The target was an F-box associated domain-containing protein from Caenorhabditis nigoni.

Target sequence: MEESNFKYRLKDCEHLDVGGSVQWLDTDDFLKRNPKMKRLHLEDLPGEQINDLLKQWINGEGIDLKNMLFFNSTGYPDDVIFDGIVTMETKLTEEQAKHMFGDWDVGGITVDIQRQIDGQVATVHINSEGCFIEKWSEERLDEL

Starting minibinder: MYIIKISYPKFKLDVILFIFKKDEIVYVEIELKKKIDDKVLKILFKDVKEIVQSIFNAKLGEYRYGKKYNFASSDSVKYLLYFKIE

Predicted structure:
């Protein structure tokens, strides 16, 4: 039985990109500790922690967040990622999704989520390469 | 080896860390795009020690400052730190 006593509690960060293992990173209240976070790019983050980050965003944390990219070659089960989260059928067209995600996969899962406090929308795409969250621009929101 | 890119808006500072371990010594190369105040640098080195202790799940001694490098024709600065694992 082994416990990590050295998880790092990153705070006040705007951009974080980690190449390599992320088990050392403490993700509890992560967006609250990093309210100016714009971009978060991690590898092999457990799906349960992605779920928690999505809940933090939905509940109003990370107001400046533009994207979160979670790379994983073994796949993320959507029932873990979306556990306890209300998802909506995406309003993006196929062309919009390809533009937003680049390597968008028709066979993947694409849903929209919405933050209650300000109505901001993000699209979540899960495919064989990971789980990718892109917040909608103000321009796209205005076109609704 | 770990490559970690961190942006700190409070200090308007972008940091790239290259971290590896060999023979119970952890080496950290820190790349900055500009010279920074010594007080901020000391804070950064303390944060780097905490990050490295978390990455390797190990207690580290105090860092030893290896070498400061300046890139030609730019303000970029590079530091090499190393820590012994206790």
């Amino acid at each position: 039985m082994e416990e990590s006593n050295f998880k790092y509690r990153l705070k006040d960060c705007e951009h974080l990109d980690v190449g390599g293992s992320v088990q050392w990173l403490d993700t509890d209240d992560f967006l609250k500790r990093n309210p100016k976070m714009k971009r978060l790019h991690l590898e092999d983050l457990p799906g349960e922690q992605i779920n928690d980050l999505l809940k933090q965003w939905i509940n109003g944390e990370g107001i400046d967040l533009k994207n979160m990219l979670f790379f994983n070659s073994t796949g993320y089960p959507d029932d873990v990622i979306f556990d306890g989260i209300v998802t909506m059928e995406t309003k993006l067209t196929e062309e919009q999704a390809k533009h937003m995600f680049g390597d968008w996969d028709v066979g993947g899962i694409t849903v929209d989520i919405q933050r209650q406090i300000d109505g901001q929308v993000a699209t979540v795409h899960i495919n064989s390469e990971g789980c990718f969250i892109e917040k909608w621009s103000e321009e796209r929101l205005d076109e609704l | 080896m770990y490559i970690i890119k961190i942006s700190y808006p409070k200090f308007k500072l972008d940091v790239i860390l290259f971290i590896f371990k060999k023979d119970e010594i952890v080496y950290v190369e820190i790349e900055l795009k500009k010279k920074i105040d010594d007080k901020v640098l000391k804070i950064l080195f303390k944060d780097v020690k905490e990050i490295v202790q978390s990455i390797f799940n190990a207690k580290l001694g105090e860092y030893r400052y290896g070498k400061k490098y300046n890139f030609a024709s730019s303000d970029s600065v590079k530091y090499l730190l190393y820590f012994k694992i206790e």

All structures and binding outcomes here were predicted from modelled interfaces, not measured.

## Variant 1

The mutations I3R, I51Y and K59E severely compromised predicted affinity. In the starting binder, I3 in the first strand made a backbone hydrogen bond with target G19, I51 in the first helix rested against target Y8 and W24, and loop residue K59 grazed target F6. The variant could not be placed reliably on the target. Tyrosine may have been too bulky between the aromatic rings, but no mutation was tested alone.

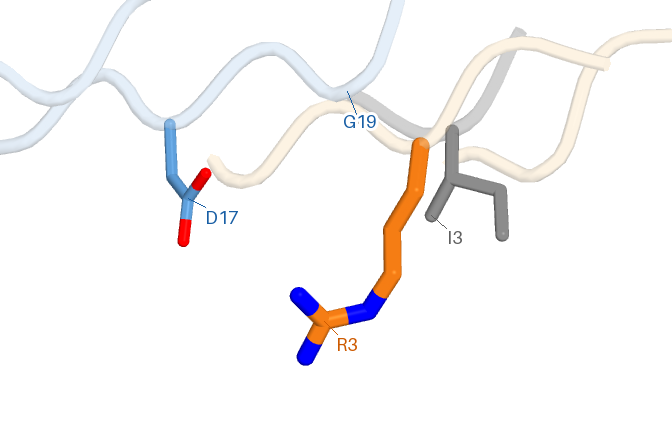
I3R near target D17 and G19, with the old side chain gray, the new one orange and target residues blue. Here and below, any dashes link polar atoms that lie close in one sampled model; the discussion ignores those that don't recur across predictions.

## Variant 2

With P9E, S54P and N57A, the binder was predicted to fall far behind the incumbent, still the starting design. Binder P9 had touched target C13 and E14, and binder N57 target F6. The helical S54 had hydrogen-bonded to the backbone of target F6 and Y8. No dependable complex emerged. Proline lacks serine's hydroxyl and tends to disrupt helices, while the new glutamate may have been repelled by target E14.

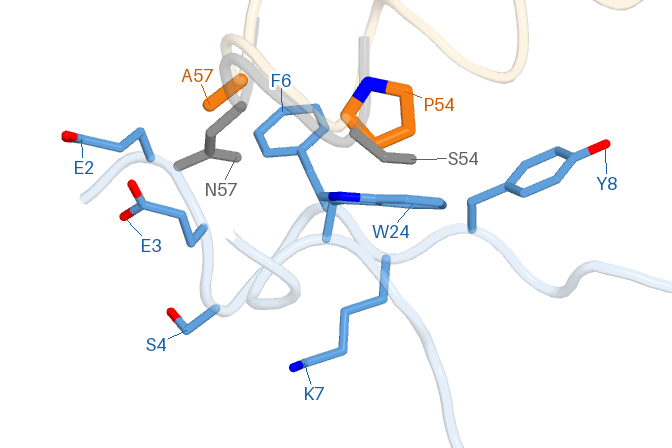
S54P and N57A with target residues including F6, K7, Y8 and W24.

## Variant 3

Against the incumbent, E50K, Q53N and I55T likely lost heavily on predicted binding. These binder helix positions had covered target Y8, F6 and W24, respectively. The variant's placement was uncertain, so its contacts could not be read. Shorter side chains at 53 and 55 plausibly left the aromatic rings less covered.

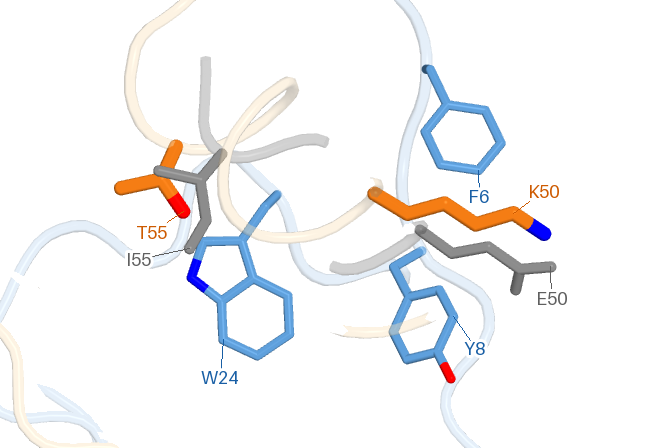
E50K and I55T near target F6, Y8 and W24.

## Variant 4

With Y2K, K5Y and S7Q in place, the binder appeared to underperform the incumbent badly in the prediction. All lay in its first strand, where Y2 had rested on target G20 and S21, K5 had paired with the backbone of target D17, and S7 with that of target E14 and H15. The model found no trustworthy arrangement. Backbone bonds need no particular side chain, but the new residues may have fitted poorly beside them.

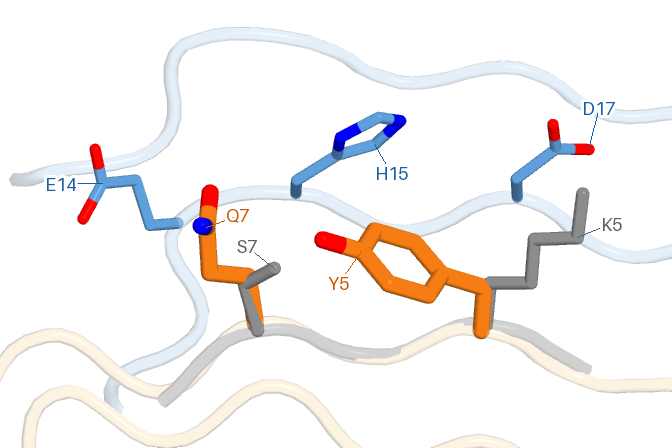
S7Q and K5Y near target E14, H15 and D17.

## Variant 5

Next to the incumbent, the Y8E, S54V and A58S variant was predicted to bind far worse. Binder Y8 had only brushed target L10, K11 and D12, and binder A58 target F6. Again the binding mode was unresolved. Valine removed the hydroxyl at binder position 54 and added branching close to the target backbone, either of which could have mattered.

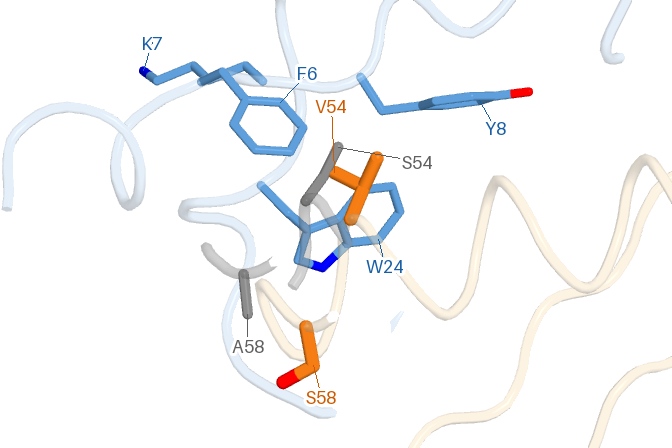
S54V and A58S near target F6, K7, Y8 and W24.

## Variant 6

K5Y, D47S and S54W probably impaired binding severely, according to the model. Binder K5 had paired with target D17, and D47 in the binder helix had only skimmed target Y8. No reliable complex was available for comparison. Tryptophan seemed too large for serine's niche among target F6, K7, Y8 and W24, although K5Y had also featured in an earlier loss.

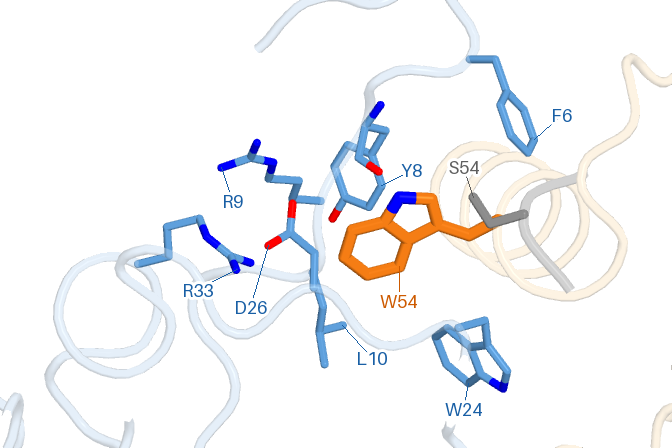
S54W with target residues including F6, Y8, L10 and W24.

## Variant 7

The mutations Y2F, I3P and I6F compromised predicted affinity. Binder F2 lay against target G19 and G20 instead of G20 and S21, and P3 kept the backbone bond to target G19. Where binder I6 had sat against target C13, phenylalanine only grazed C13, H15 and L16. Binder S7 gained a hydrogen bond to the target H15 backbone, but the strand's side chains may have fitted less well overall.

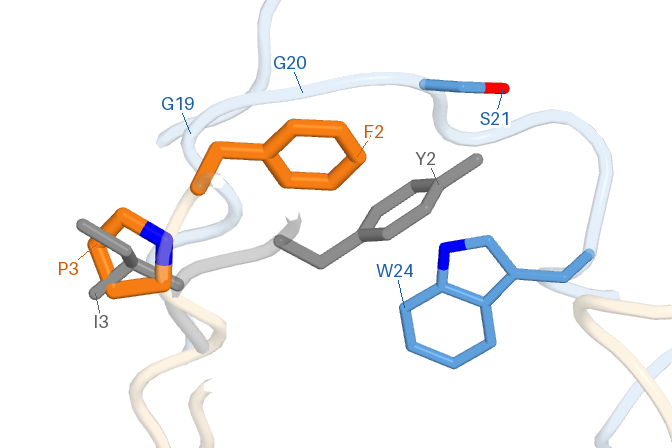
Y2F and I3P near target G19, G20, S21 and W24.

## Variant 8

With K5R alone, the incumbent was outperformed as a predicted binder. Lysine and arginine made the same backbone hydrogen bond with target D17, so the contacts did not explain the gain. A positive side chain is a reasonable neighbor for aspartate, but both residues offered that. This variant became the incumbent.

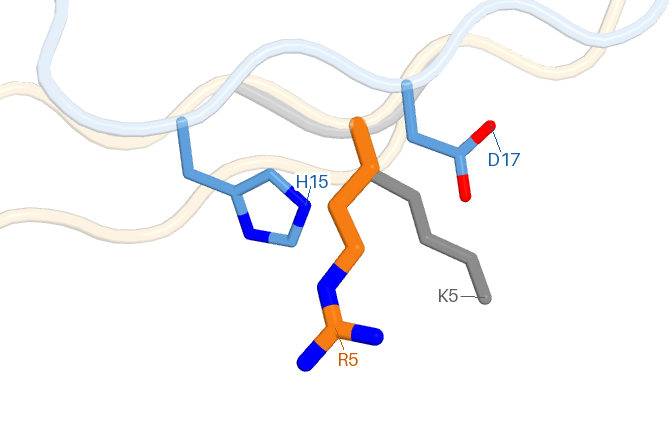
K5R near target H15 and D17.

## Variant 9

Against the incumbent, F11K, E50Q and K59R likely won on predicted binding. Binder loop position 11 had no lasting target contact before or after, and Q50 leaned on target Y8 as glutamate had. The new contact came from binder R59, which reached target F6 where lysine had not held on. Arginine's flat, charged end suits an aromatic ring, though its contribution was not isolated. All three mutations were carried forward.

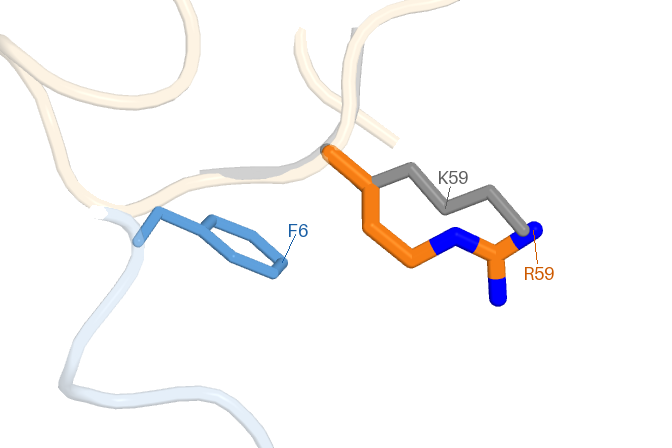
K59R beside target F6.

## Variant 10

With P9I, D47Q and F56Y in place, the binder appeared to outbind the incumbent in the prediction. Binder I9 kept proline's contacts with target C13, E14 and K36, and added both packing and a backbone hydrogen bond with target D12. Unlike proline, isoleucine has a backbone NH, which may have let the strand pairing extend. The longer binder Q47 hydrogen-bonded to target Y8, which aspartate had only skimmed, while position 56 stayed out of steady contact.

Elsewhere, binder I6 gained contact with target L10, binder Y8 with target C13, and binder I55 formed a backbone hydrogen bond to target Q23. Credit could not be divided, and all three mutations entered the incumbent.

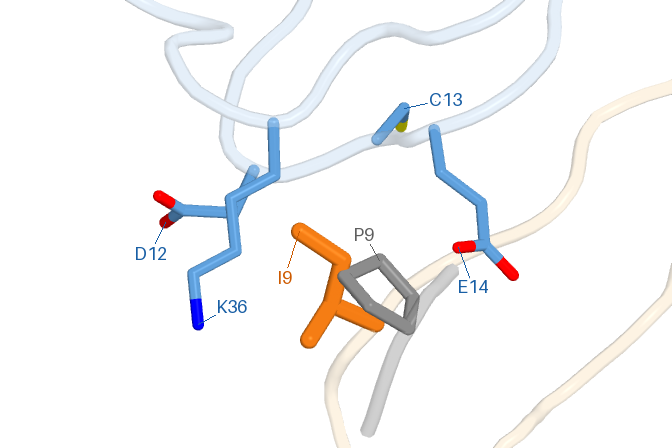
P9I with target D12, C13, E14 and K36.

## Variant 11

Next to the incumbent, the S7N, K10Q and N57G variant was predicted to bind far worse. Binder N7 preserved serine's contacts with target E14 and H15, and Q10 newly brushed target D12. Binder G57 gave up target F6 and only skimmed target E2 and E3. Binder I6 and Y8 also lost target L10 and C13, respectively. Uncovering target F6 may have hurt, but the contacts did not clearly account for so large a drop.

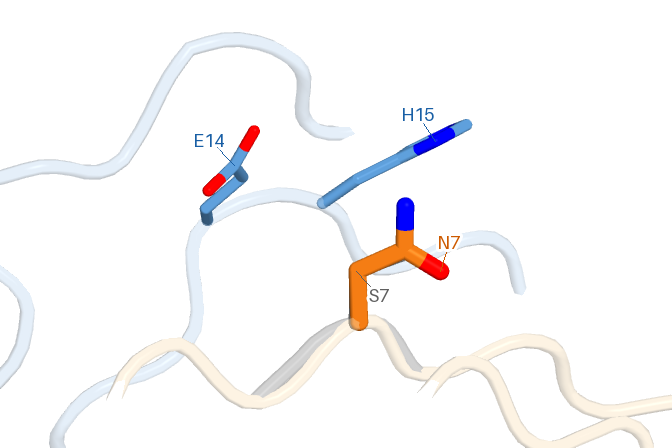
S7N beside target E14 and H15.

## Variant 12

Y8M, S54A and N57G probably impaired binding, as modelled. Binder M8 kept target C13 and added D12. Binder A54 still touched target K7 and Y8 but lost serine's hydrogen bonds to the target backbone, and G57 merely grazed target F6. Binder I6 also lost target L10 and C13, and Q47 its bond to target Y8. Removing the hydroxyl may have loosened the helix's hold on the target loop.

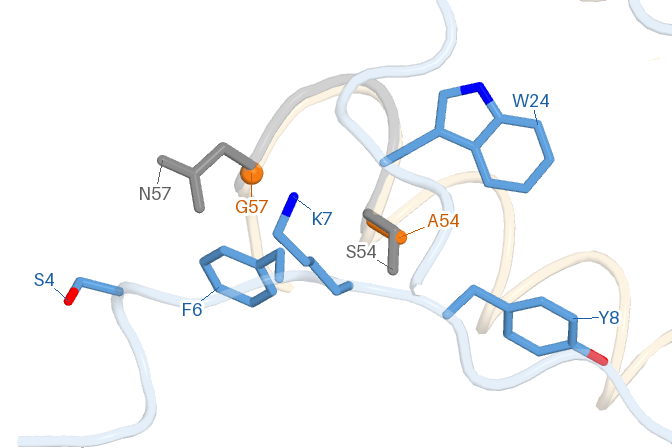
S54A and N57G near target S4, F6, K7, Y8 and W24.

## Variant 13

The R5K mutation spared predicted affinity, and the incumbent was kept. The backbone bond to target D17 persisted. Since this reversed the earlier gain from K5R at no evident cost, arginine's advantage seemed uncertain or dependent on the rest of the binder.

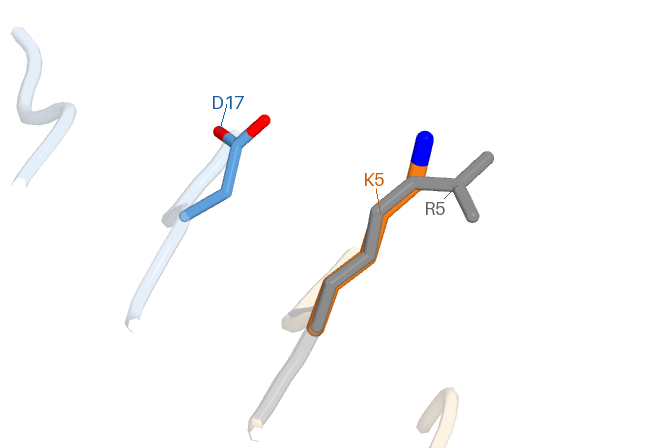
R5K beside target D17.

## Variant 14

With R5K, S7D and Q47R, the incumbent remained by far the better predicted binder. Binder K5 and D7 kept their backbone pairing, and D7 added a hydrogen bond to target H15, but it also brought negative charge close to target E14. Binder R47 only brushed target Y8, losing glutamine's hydrogen bond, and binder S54 lost its bond to that residue's backbone. As R5K alone had been neutral, charge repulsion or the weakened hold on target Y8 was a likelier cause.

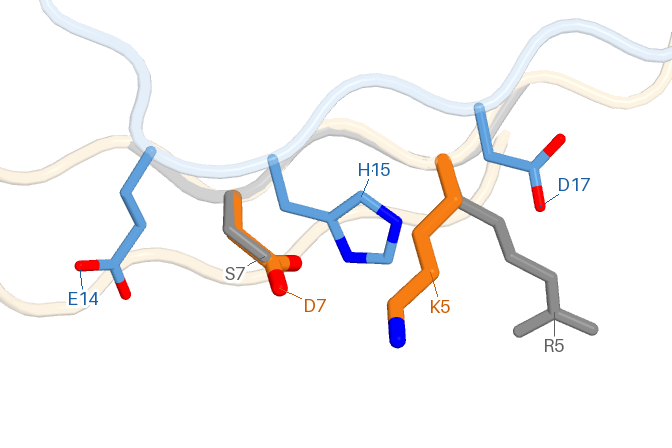
S7D and R5K near target E14, H15 and D17.

## Variant 15

Against the incumbent, K42Q, G66E and Y69D likely tied on predicted binding, and were not retained. These positions, in the binder's first helix and fourth strand, had no steady target contact in either form. Binder S54 gained contact with target W24, while binder I6, Y8 and I55 lost their links to target L10, C13 and Q23, respectively. Those links therefore seemed dispensable, and a weak explanation for earlier outcomes.

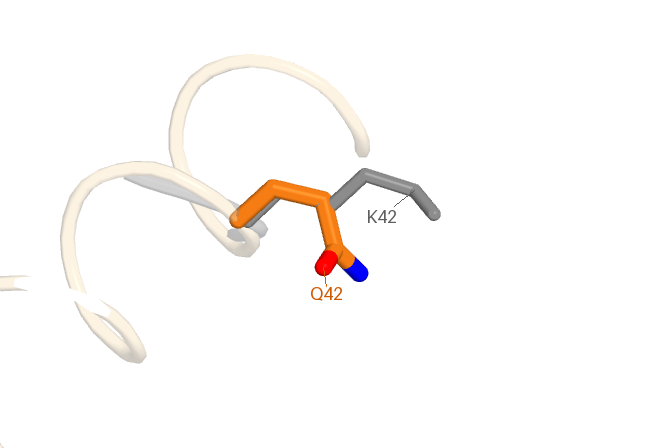
K42Q, with no target residue close enough to be drawn.

## Variant 16

With Y2K, S54A and N57Q in place, the binder appeared to underperform the incumbent in the prediction. Binder Y2 had covered target G20 and S21 and hydrogen-bonded to S21, whereas lysine only grazed G19 and S21. Binder A54 again lacked serine's hydrogen bonds, and Q47 lost its bond to target Y8. Binder Q57 touched target N5 and bonded to the target F6 backbone, while binder Y8 traded target C13 for L10. The new contacts apparently did not offset the losses.

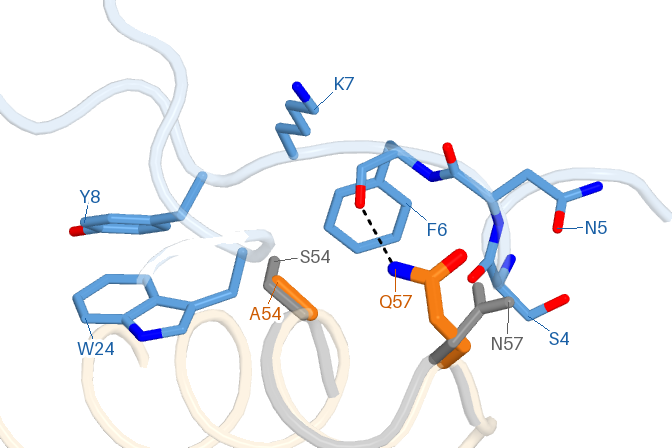
S54A and N57Q with target residues including N5, F6, K7 and Y8.

## What the target wants from a binder

Variant 10 was the best design, carrying K5R, P9I, F11K, D47Q, E50Q, F56Y and K59R. Its interface was modelled confidently, and it was predicted to bind far better than the start.

Final sequence: MYIIRISYIKKKLDVILFIFKKDEIVYVEIELKKKIDDKVLKILFKQVKQIVQSIYNARLGEYRYGKKYNFASSDSVKYLLYFKIE

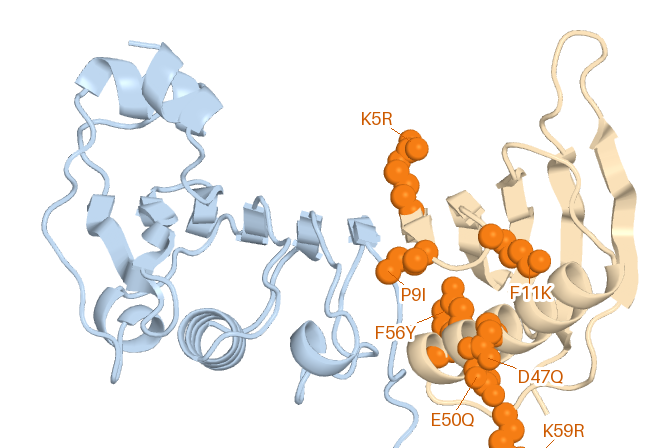
The final complex, with the target pale blue, the binder pale orange and side chains that differ from the start as orange spheres.

The predictions favored a binder strand pairing through positions 3, 5, 7 and 9 with the target backbone from G19 to D12. Along it, they favored tyrosine at 2 over target G20 and S21, aliphatic side chains at 4 (target V18 and W24) and 6 (target L10 and C13), arginine or lysine at 5, a small neutral serine at 7, and isoleucine over proline at 9.

They also favored a helix and loop covering the target's aromatic residues: binder Q47 and Q50 at target Y8, hydrophobic I51 and I55 at target W24, and N57 and R59 at target F6. Binder S54 supplied a small hydrogen-bond donor to the target backbone.

Every variant that replaced binder Y2, S7, S54 or N57 was predicted to bind worse, though each carried other mutations too. The predictions argued most consistently against losing the hydroxyl or adding bulk at 54, and against larger or acidic side chains at 7, beside target E14.